Interviewer: What surface does this antibody Fv cover?

Designer: A patch of strands and neighboring loops on the FAD-binding domain of NADH-cytochrome b5 reductase 1 from Ajellomyces capsulatus. All structures and outcomes here are model predictions, untested by experiment.

Interviewer: The target sequence is: TEFQNFELKEKTIVSHNVAIYRFALPRPTDILGLPIGQHISLAATIEGQTKEIMRSYTPISSDQEAGYFDLLVKAYPQGNISKHLAGLRIGQTMKVRGPKGAMVYT

The starting antibody, numbered sequentially along each chain, is: VH: QVQLVQSGAEVKKPGASVKVSCKASGYTFTDYGINWVRQATGQGLEWMGWMLLFNDYPGYAQKFQGRVTMTRNTSISTAYMELSSLRSEDTAVYYCARQPLDKEGEETEIMDVWGQGTTVTVSS VL: QSVLTQPPSVSAAPGQKVTISCSGSSSNFGDDVIYWYQQLPGTAPKLLIYSNNKRPSGIPDRFSGSKSGTSATLGITGLQTGDEADYYCGTDGDDGILSFVFGGGTKLTVL

Predicted complex (target, then binder):
């Protein structure tokens, strides 16, 4: 499938509703090969919903950072993916895909 | 001691650009963010935007989108704010202010340390 | 975009207590987190209160913050002439990207 699970390793608080979410790549030497101007898609099944919800984000980390990718996200009361992320605990996973199918990393 | 030291006063004509620097010392530069705030004479504080310093990621207030550019040089622990297409209304003191980041999940301070300010005067 | 409203000025005698209010235009003001900054004449602002009611290290406990569902309040007891300053509330806004907004400021005069 296009979506793969990535583990949340760190959550850095910027303000009461803004945080940086660091997701692990499968190996600590992996780098995310996302071309400039591209985005990734996050997906989750939201509580009370039967359909999967998706939203695109551009990572704030660069290809020089091995083993992870970072997302800066504001959570707000009526958000879907952003609210789901705010409740995600270290060690839980998130479904992610690349702009052209599966996430690409080397 | 934690300190932010800004570049000196500038006098500019309308239509020009200005670039203000903010040099940090006494802490690990890339562990924090930086905010930029301005204050026209006799007026209140106006937030312009912020920047993460471990990478090149800025966030700008809507009012300044298209005219402001925030950058940094991590090798000299210095942040920069450049404002283009200056108008007389841009005459103000410009401040940088440090943004704590907290990996422990504690409540964060916002703009805990400020630079001394840089006066920019825009006149014909 | 949130608008934070403060009285333009307040005054009180040395030794007395004064309060400075900060009210939001947003219907969701109760969800906002309020910060307070002190700006002494001719100087840069200084963080005075964060997270509605917490003091950074070095801020004396005669400065306090509180928040209700309709407004936030900065309290200053044991007023000193050195407390003459402009006081600003601020909040990290509620749009989809990190933002910040300041109130209009309140000038405190110690008579």
């Amino acid at each position: 499938t296009e979506f793969q699970n990535f583990e949340l390793k760190e959550k850095t608080i910027v303000s009461h509703n803004v945080a940086i979410y660091r997701f692990a790549l499968p190996r600590p030497t992996d780098i995310l090969g996302l071309p400039i101007g591209q985005h990734i898609s996050l997906a989750a099944t939201i509580e009370g919903q039967t359909k999967e919800i998706m939203r695109s984000y551009t990572p704030i980390s660069s290809d020089q950072e091995a083993g992870y990718f970072d997302l800066l996200v504001k959570a707000y009361p009526q958000g879907n993916i952003s609210k789901h992320l705010a409740g995600l605990r270290i060690g839980q996973t998130m479904k992610v895909r690349g702009p052209k199918g599966a996430m690409v990393y080397t | 001691q934690v300190q932010l030291v800004q570049s000196g006063a500038e006098v500019k004509k309308p239509g020009a650009s200005v670039k203000v620097s903010c040099k940090a010392s006494g802490y690990t530069f890339t562990d924090y963010g930086i905010n930029w705030v301005r204050q026209a004479t006799g007026q209140g504080l106006e937030w312009m935007g912020w920047m993460l310093l471990f990478n090149d990621y800025p966030g700008y207030a809507q009012k300044f989108q298209g005219r402001v550019t925030m950058t940094r040089n991590t090798s000299i622990s210095t942040a920069y704010m450049e404002l283009s297409s200056l108008r007389s209304e841009d005459t103000a003191v410009y401040y940088c202010a440090r943004q704590p980041l907290d990996k422990e999940g504690e409540e964060t301070e916002i703009m805990d340390v400020w630079g001394q300010g840089t006066t920019v005067t825009v006149s014909s | 975009q949130s608008v934070l409203t403060q009285p333009p000025s307040v005054s009180a005698a040395p030794g007395q207590k004064v309060t400075i209010s900060c009210s939001g235009s947003s219907s969701n003001f109760g969800d906002d987190v309020i910060y307070w900054y002190q700006q002494l004449p001719g100087t840069a602002p200084k963080l005075l209160i964060y997270s509605n009611n917490k003091r950074p290290s070095g801020i004396p406990d005669r400065f306090s913050g509180s928040k209700s569902g309709t407004s936030a309040t900065l309290g200053i007891t044991g007023l000193q002439t050195g407390d003459e300053a402009d006081y600003y509330c601020g909040t990290d806004g509620d749009d989809g990207i990190l933002s910040f907004v300041f109130g209009g400021g309140t000038k405190l005069t110690v008579l």

What do heavy-chain Y57R and L101H do together with light-chain L98T?

Designer: They are predicted to diminish binding greatly. Originally, heavy-chain Tyr57 rests against target Ile60 and Leu72, heavy-chain Leu101 against target Val14, and light-chain Leu98 against target Val14 and Val18. The variant has no reliable placement. Polar replacements probably suit these hydrophobic partners poorly, though no single edit can be blamed.

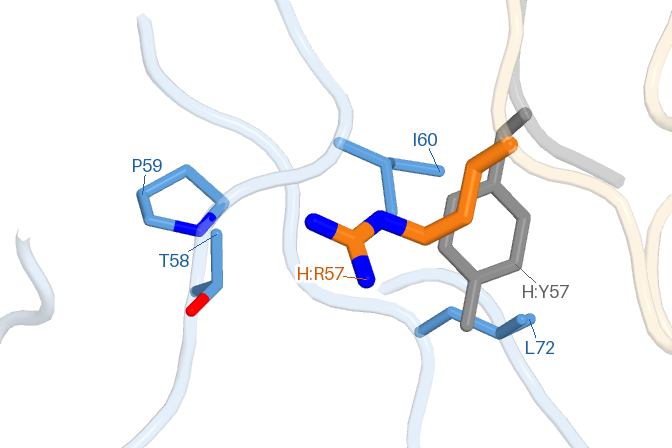
Heavy-chain Y57R is overlaid on the earlier pose near target Ile60 and Leu72, with the old side chain gray, the new one orange and target residues blue. In every panel, a dashed line is a polar contact in that particular model; the text goes by what most predictions agree on, which may be fewer bonds.

Interviewer: What about heavy-chain G105F, in CDR-H3?

Designer: It is far inferior by the score. The glycine only grazes target Ile13, and with phenylalanine the binding mode becomes uncertain. The loop may need glycine's flexibility or lack room for a ring.

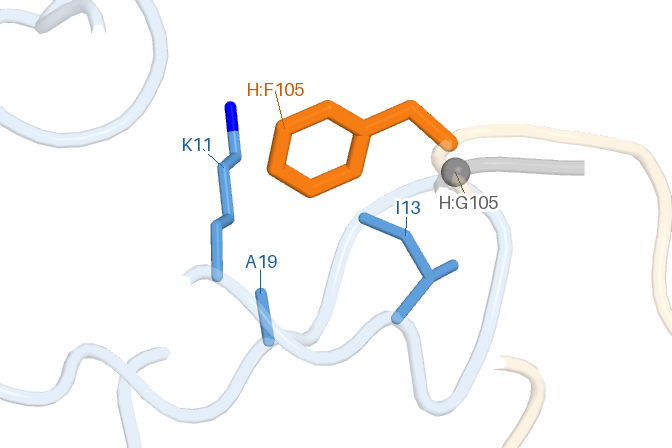
Heavy-chain G105F is overlaid on the earlier pose near target Lys11 and Ile13.

Interviewer: And heavy-chain Y57M alone, in CDR-H2?

Designer: That is computed to be strongly unfavorable. Tyrosine's packing against target Ile60 and Leu72 gives way to an unresolved interface. Methionine is hydrophobic but flexible, so the site seems to prefer a rigid ring.

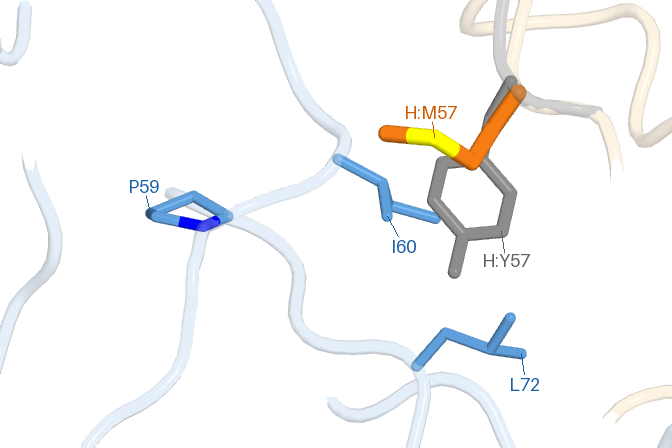
Heavy-chain Y57M is overlaid on the earlier pose beside target Ile60 and Leu72.

Interviewer: How does heavy-chain L52I fare with light-chain D92Y and G93W?

Designer: The combination is predicted to diminish binding sharply. Heavy-chain Leu52 normally touches target Ile20. In CDR-L3, Asp92 hydrogen-bonds to target Ser15 and His16, and the Gly93 backbone to target Lys74. Two large aromatics might crowd this loop, but the variant cannot be placed well enough to tell.

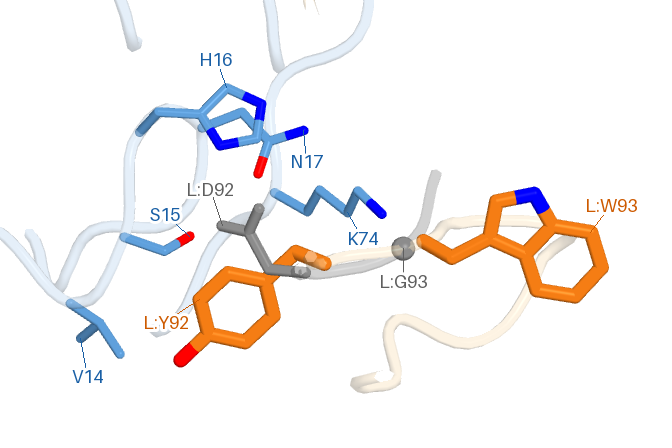
Light-chain D92Y and G93W are overlaid on the earlier pose near target Ser15, His16 and Lys74.

Interviewer: What happens with heavy-chain L52K?

Designer: It is far inferior by the score. Leucine gives target Ile20 a nonpolar partner in CDR-H2, whereas lysine yields no dependable pose. Burying a charge there is probably costly.

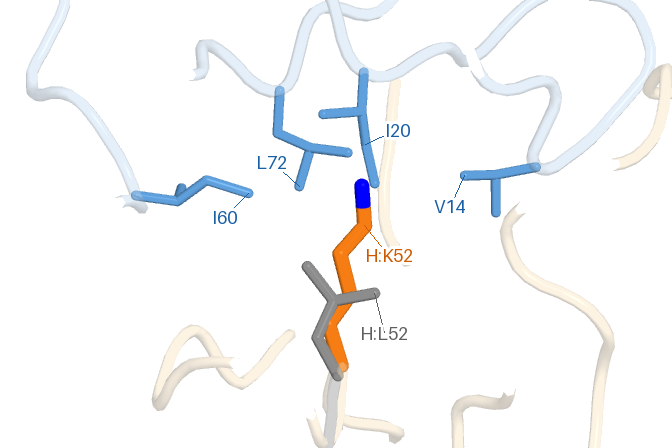
Heavy-chain L52K is overlaid on the earlier pose near target Ile20 and Leu72.

Interviewer: And heavy-chain L52N and T108G with light-chain D92R?

Designer: This round is computed to be highly unfavorable, so the starting design remains the running best. It replaces the partners of target Ile20, Ser15 and His16, plus a CDR-H3 threonine that brushes target Ile13 and Val14. The new contacts are uncertain, and the edits' effects cannot be separated.

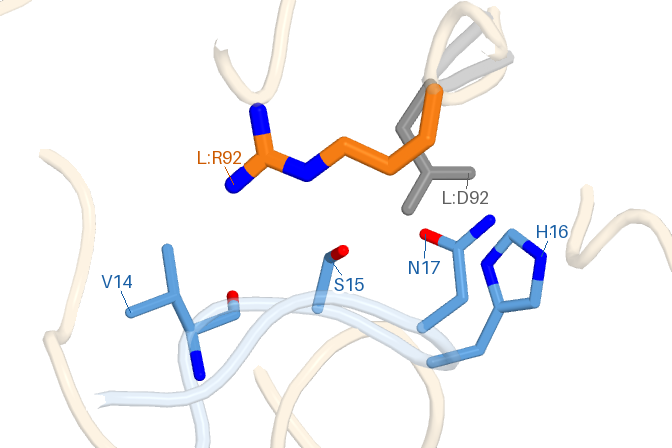
Light-chain D92R is overlaid on the earlier pose near target Ser15 and His16.

Interviewer: What does heavy-chain D102G do in CDR-H3?

Designer: It is predicted to boost binding greatly and becomes the running best. Both residues make a backbone-to-backbone hydrogen bond with target Ile13. Light-chain Ile97 gains packing against target Lys74, while heavy-chain Lys103 loses its salt bridge to target Glu10 and light-chain Asp92 its bond to target Ser15. Those contacts hardly explain the gain. Perhaps shedding a negative charge helps, or glycine lets the loop settle against the strand.

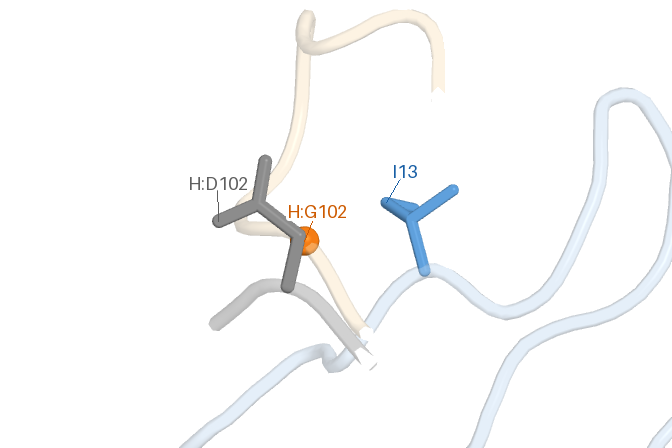
Heavy-chain D102G is shown beside target Ile13.

Interviewer: From there, what about heavy-chain G102W, K103F and E106L?

Designer: Together they are far inferior by the score. In the running best, this stretch bonds to the backbone of target Ile13 and otherwise only skims target Lys11 and Ile13. The variant lacks a trustworthy pose; bulky hydrophobic groups may find no pocket here.

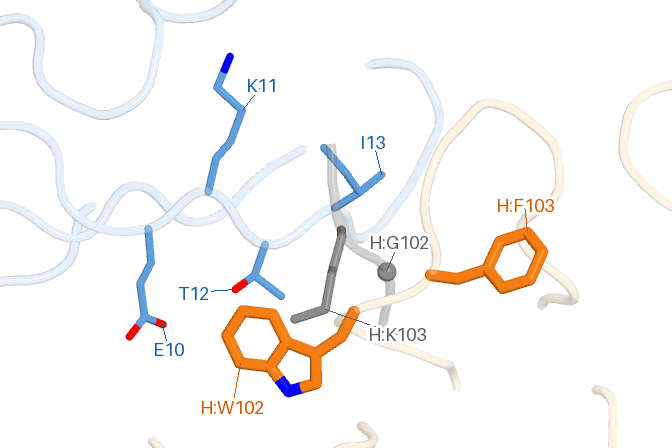
Heavy-chain G102W and K103F are overlaid on the earlier pose along target Glu10 to Ile13.

Interviewer: And heavy-chain G102T?

Designer: It is predicted to diminish binding, so glycine stays. The backbone bond to target Ile13 survives, but heavy-chain Thr108 loses its packing against that residue and its hydrogen bond to the target Val14 backbone. A beta-branched side chain may shift the loop.

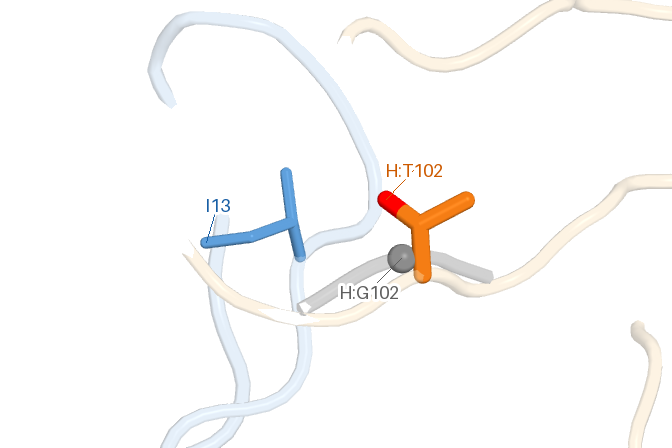
Heavy-chain G102T is shown beside target Ile13.

Interviewer: How do heavy-chain Y57V and E104M fare with light-chain G96N?

Designer: They are computed to be very unfavorable. They remove the ring lying against target Ile60 and Leu72, a salt bridge from heavy-chain Glu104 to target Lys11, and a glycine close to target Lys74 and Tyr76. No clear pose emerges. The result fits a need for the tyrosine without isolating it.

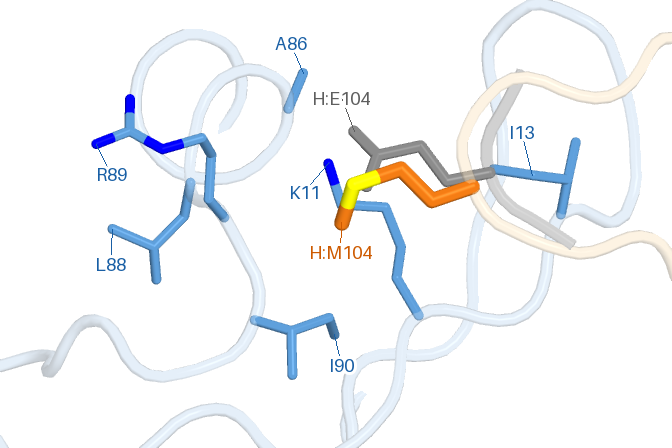
Heavy-chain E104M is shown with target Lys11 and Ile13.

Interviewer: What about heavy-chain Q99H and G102R with light-chain L98Y?

Designer: This set is superior by the score, and all three edits carry forward. Heavy-chain His99 keeps glutamine's bond to the target Val14 backbone and adds packing there, while heavy-chain Arg102 keeps the backbone bond to target Ile13. Light-chain Tyr98 covers target Val14 and Val18, as leucine does, and also reaches Ser15. Light-chain Ile97 gains contact with target Val73, although heavy-chain Thr108 loses its hold on target Ile13 and Val14. Broader packing may outweigh that loss.

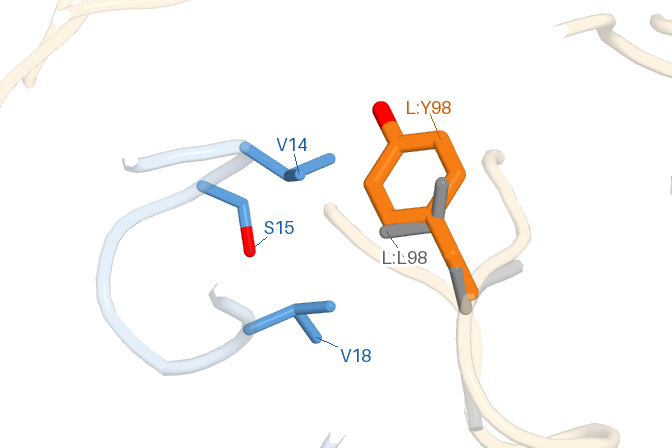
Light-chain L98Y is shown with target Val14, Ser15 and Val18.

Interviewer: What does the reversal, heavy-chain H99Q, do?

Designer: It is computed to be about neutral, and histidine stays. Glutamine keeps the bond to the target Val14 backbone without the extra packing. The previous gain therefore probably comes from heavy-chain G102R, light-chain L98Y or both.

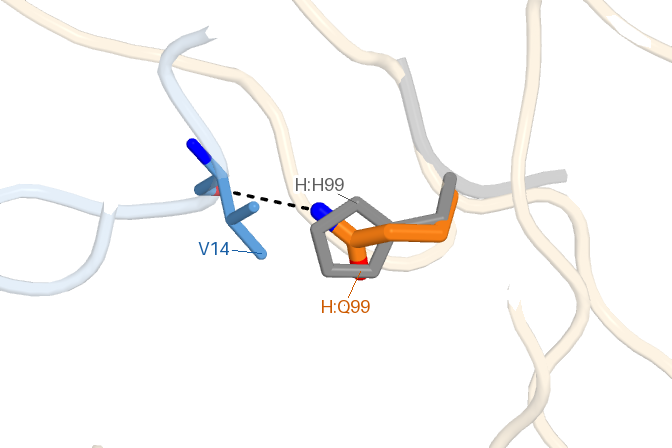
Heavy-chain H99Q is shown beside target Val14.

Interviewer: And heavy-chain Y32A, F54I and K103T?

Designer: They are roughly level by the score and are not kept. Heavy-chain position 32 has no steady contact either way. Position 54 trades packing against target Ile20 for glancing contact with target Arg22 and Glu65. Position 103 loses the salt bridge to target Glu10 and hydrogen bond to target Thr12 present in the running best, and light-chain Tyr98 leaves target Val18.

Neighbors may compensate: heavy-chain Leu52 reaches target Leu72, while heavy-chain Asn55 swaps its bond to the target Ile60 backbone for packing there and a bond to target Glu65.

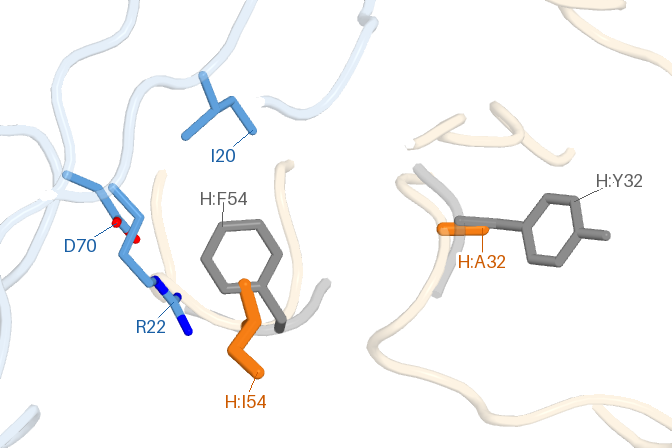
Heavy-chain F54I and Y32A are shown with target Ile20, Arg22 and Asp70.

Interviewer: What about light-chain D92G?

Designer: It is predicted to leave binding about unchanged, so aspartate stays. Its hydrogen bond to target His16 disappears, and glycine makes no lasting contact. That bond seems dispensable here, perhaps because water can replace it.

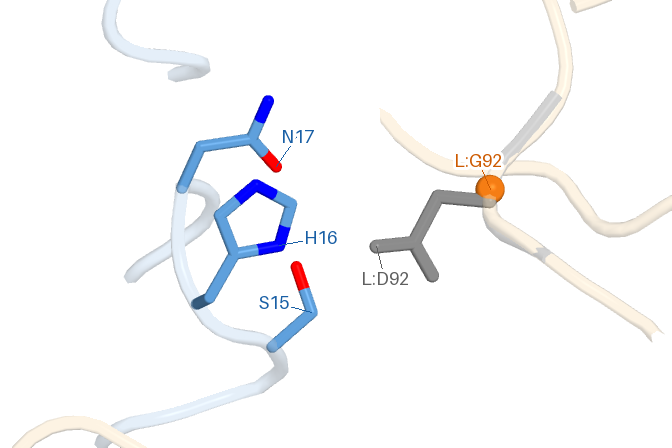
Light-chain D92G is shown with target Ser15, His16 and Asn17.

Interviewer: Which design is best overall?

Designer: The one carrying heavy-chain Q99H and D102R and light-chain L98Y relative to the start. It is far superior to the start by the score, with a confidently modelled interface.

Its sequence is: VH: QVQLVQSGAEVKKPGASVKVSCKASGYTFTDYGINWVRQATGQGLEWMGWMLLFNDYPGYAQKFQGRVTMTRNTSISTAYMELSSLRSEDTAVYYCARHPLRKEGEETEIMDVWGQGTTVTVSS VL: QSVLTQPPSVSAAPGQKVTISCSGSSSNFGDDVIYWYQQLPGTAPKLLIYSNNKRPSGIPDRFSGSKSGTSATLGITGLQTGDEADYYCGTDGDDGIYSFVFGGGTKLTVL

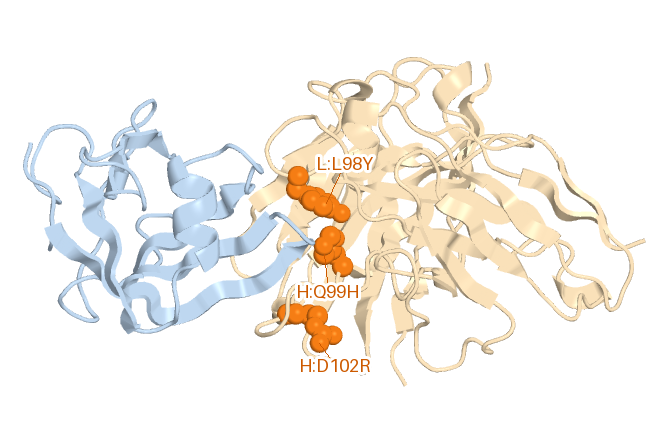
The whole final complex shows the target in pale blue and the binder in pale orange, with side chains that differ from the start as orange spheres.

Interviewer: What does this target want from a binder?

Designer: The predictions favor hydrophobic and aromatic cover over target Val14, Val18, Ile20, Ile60 and Leu72. Heavy-chain Trp50, Leu52, Tyr57 and Leu101 and light-chain Ile97 and Tyr98 supply most of it, with the clearest evidence for heavy-chain Leu52 and Tyr57.

They also favor hydrogen bonds to the backbone of target Ile13 and Val14. On the heavy chain, position 99 accepts histidine or glutamine, and position 102 does better with glycine than with aspartate or threonine; arginine works there alongside light-chain Tyr98. Light-chain Asp92 looks more negotiable, as do heavy-chain Phe54 and Lys103 when changed together.

The predictions argue against lysine at heavy-chain 52, losing the ring at 57, and a bulky replacement for heavy-chain Gly105. Clusters of large hydrophobic edits in CDR-H3 or CDR-L3 also fare poorly.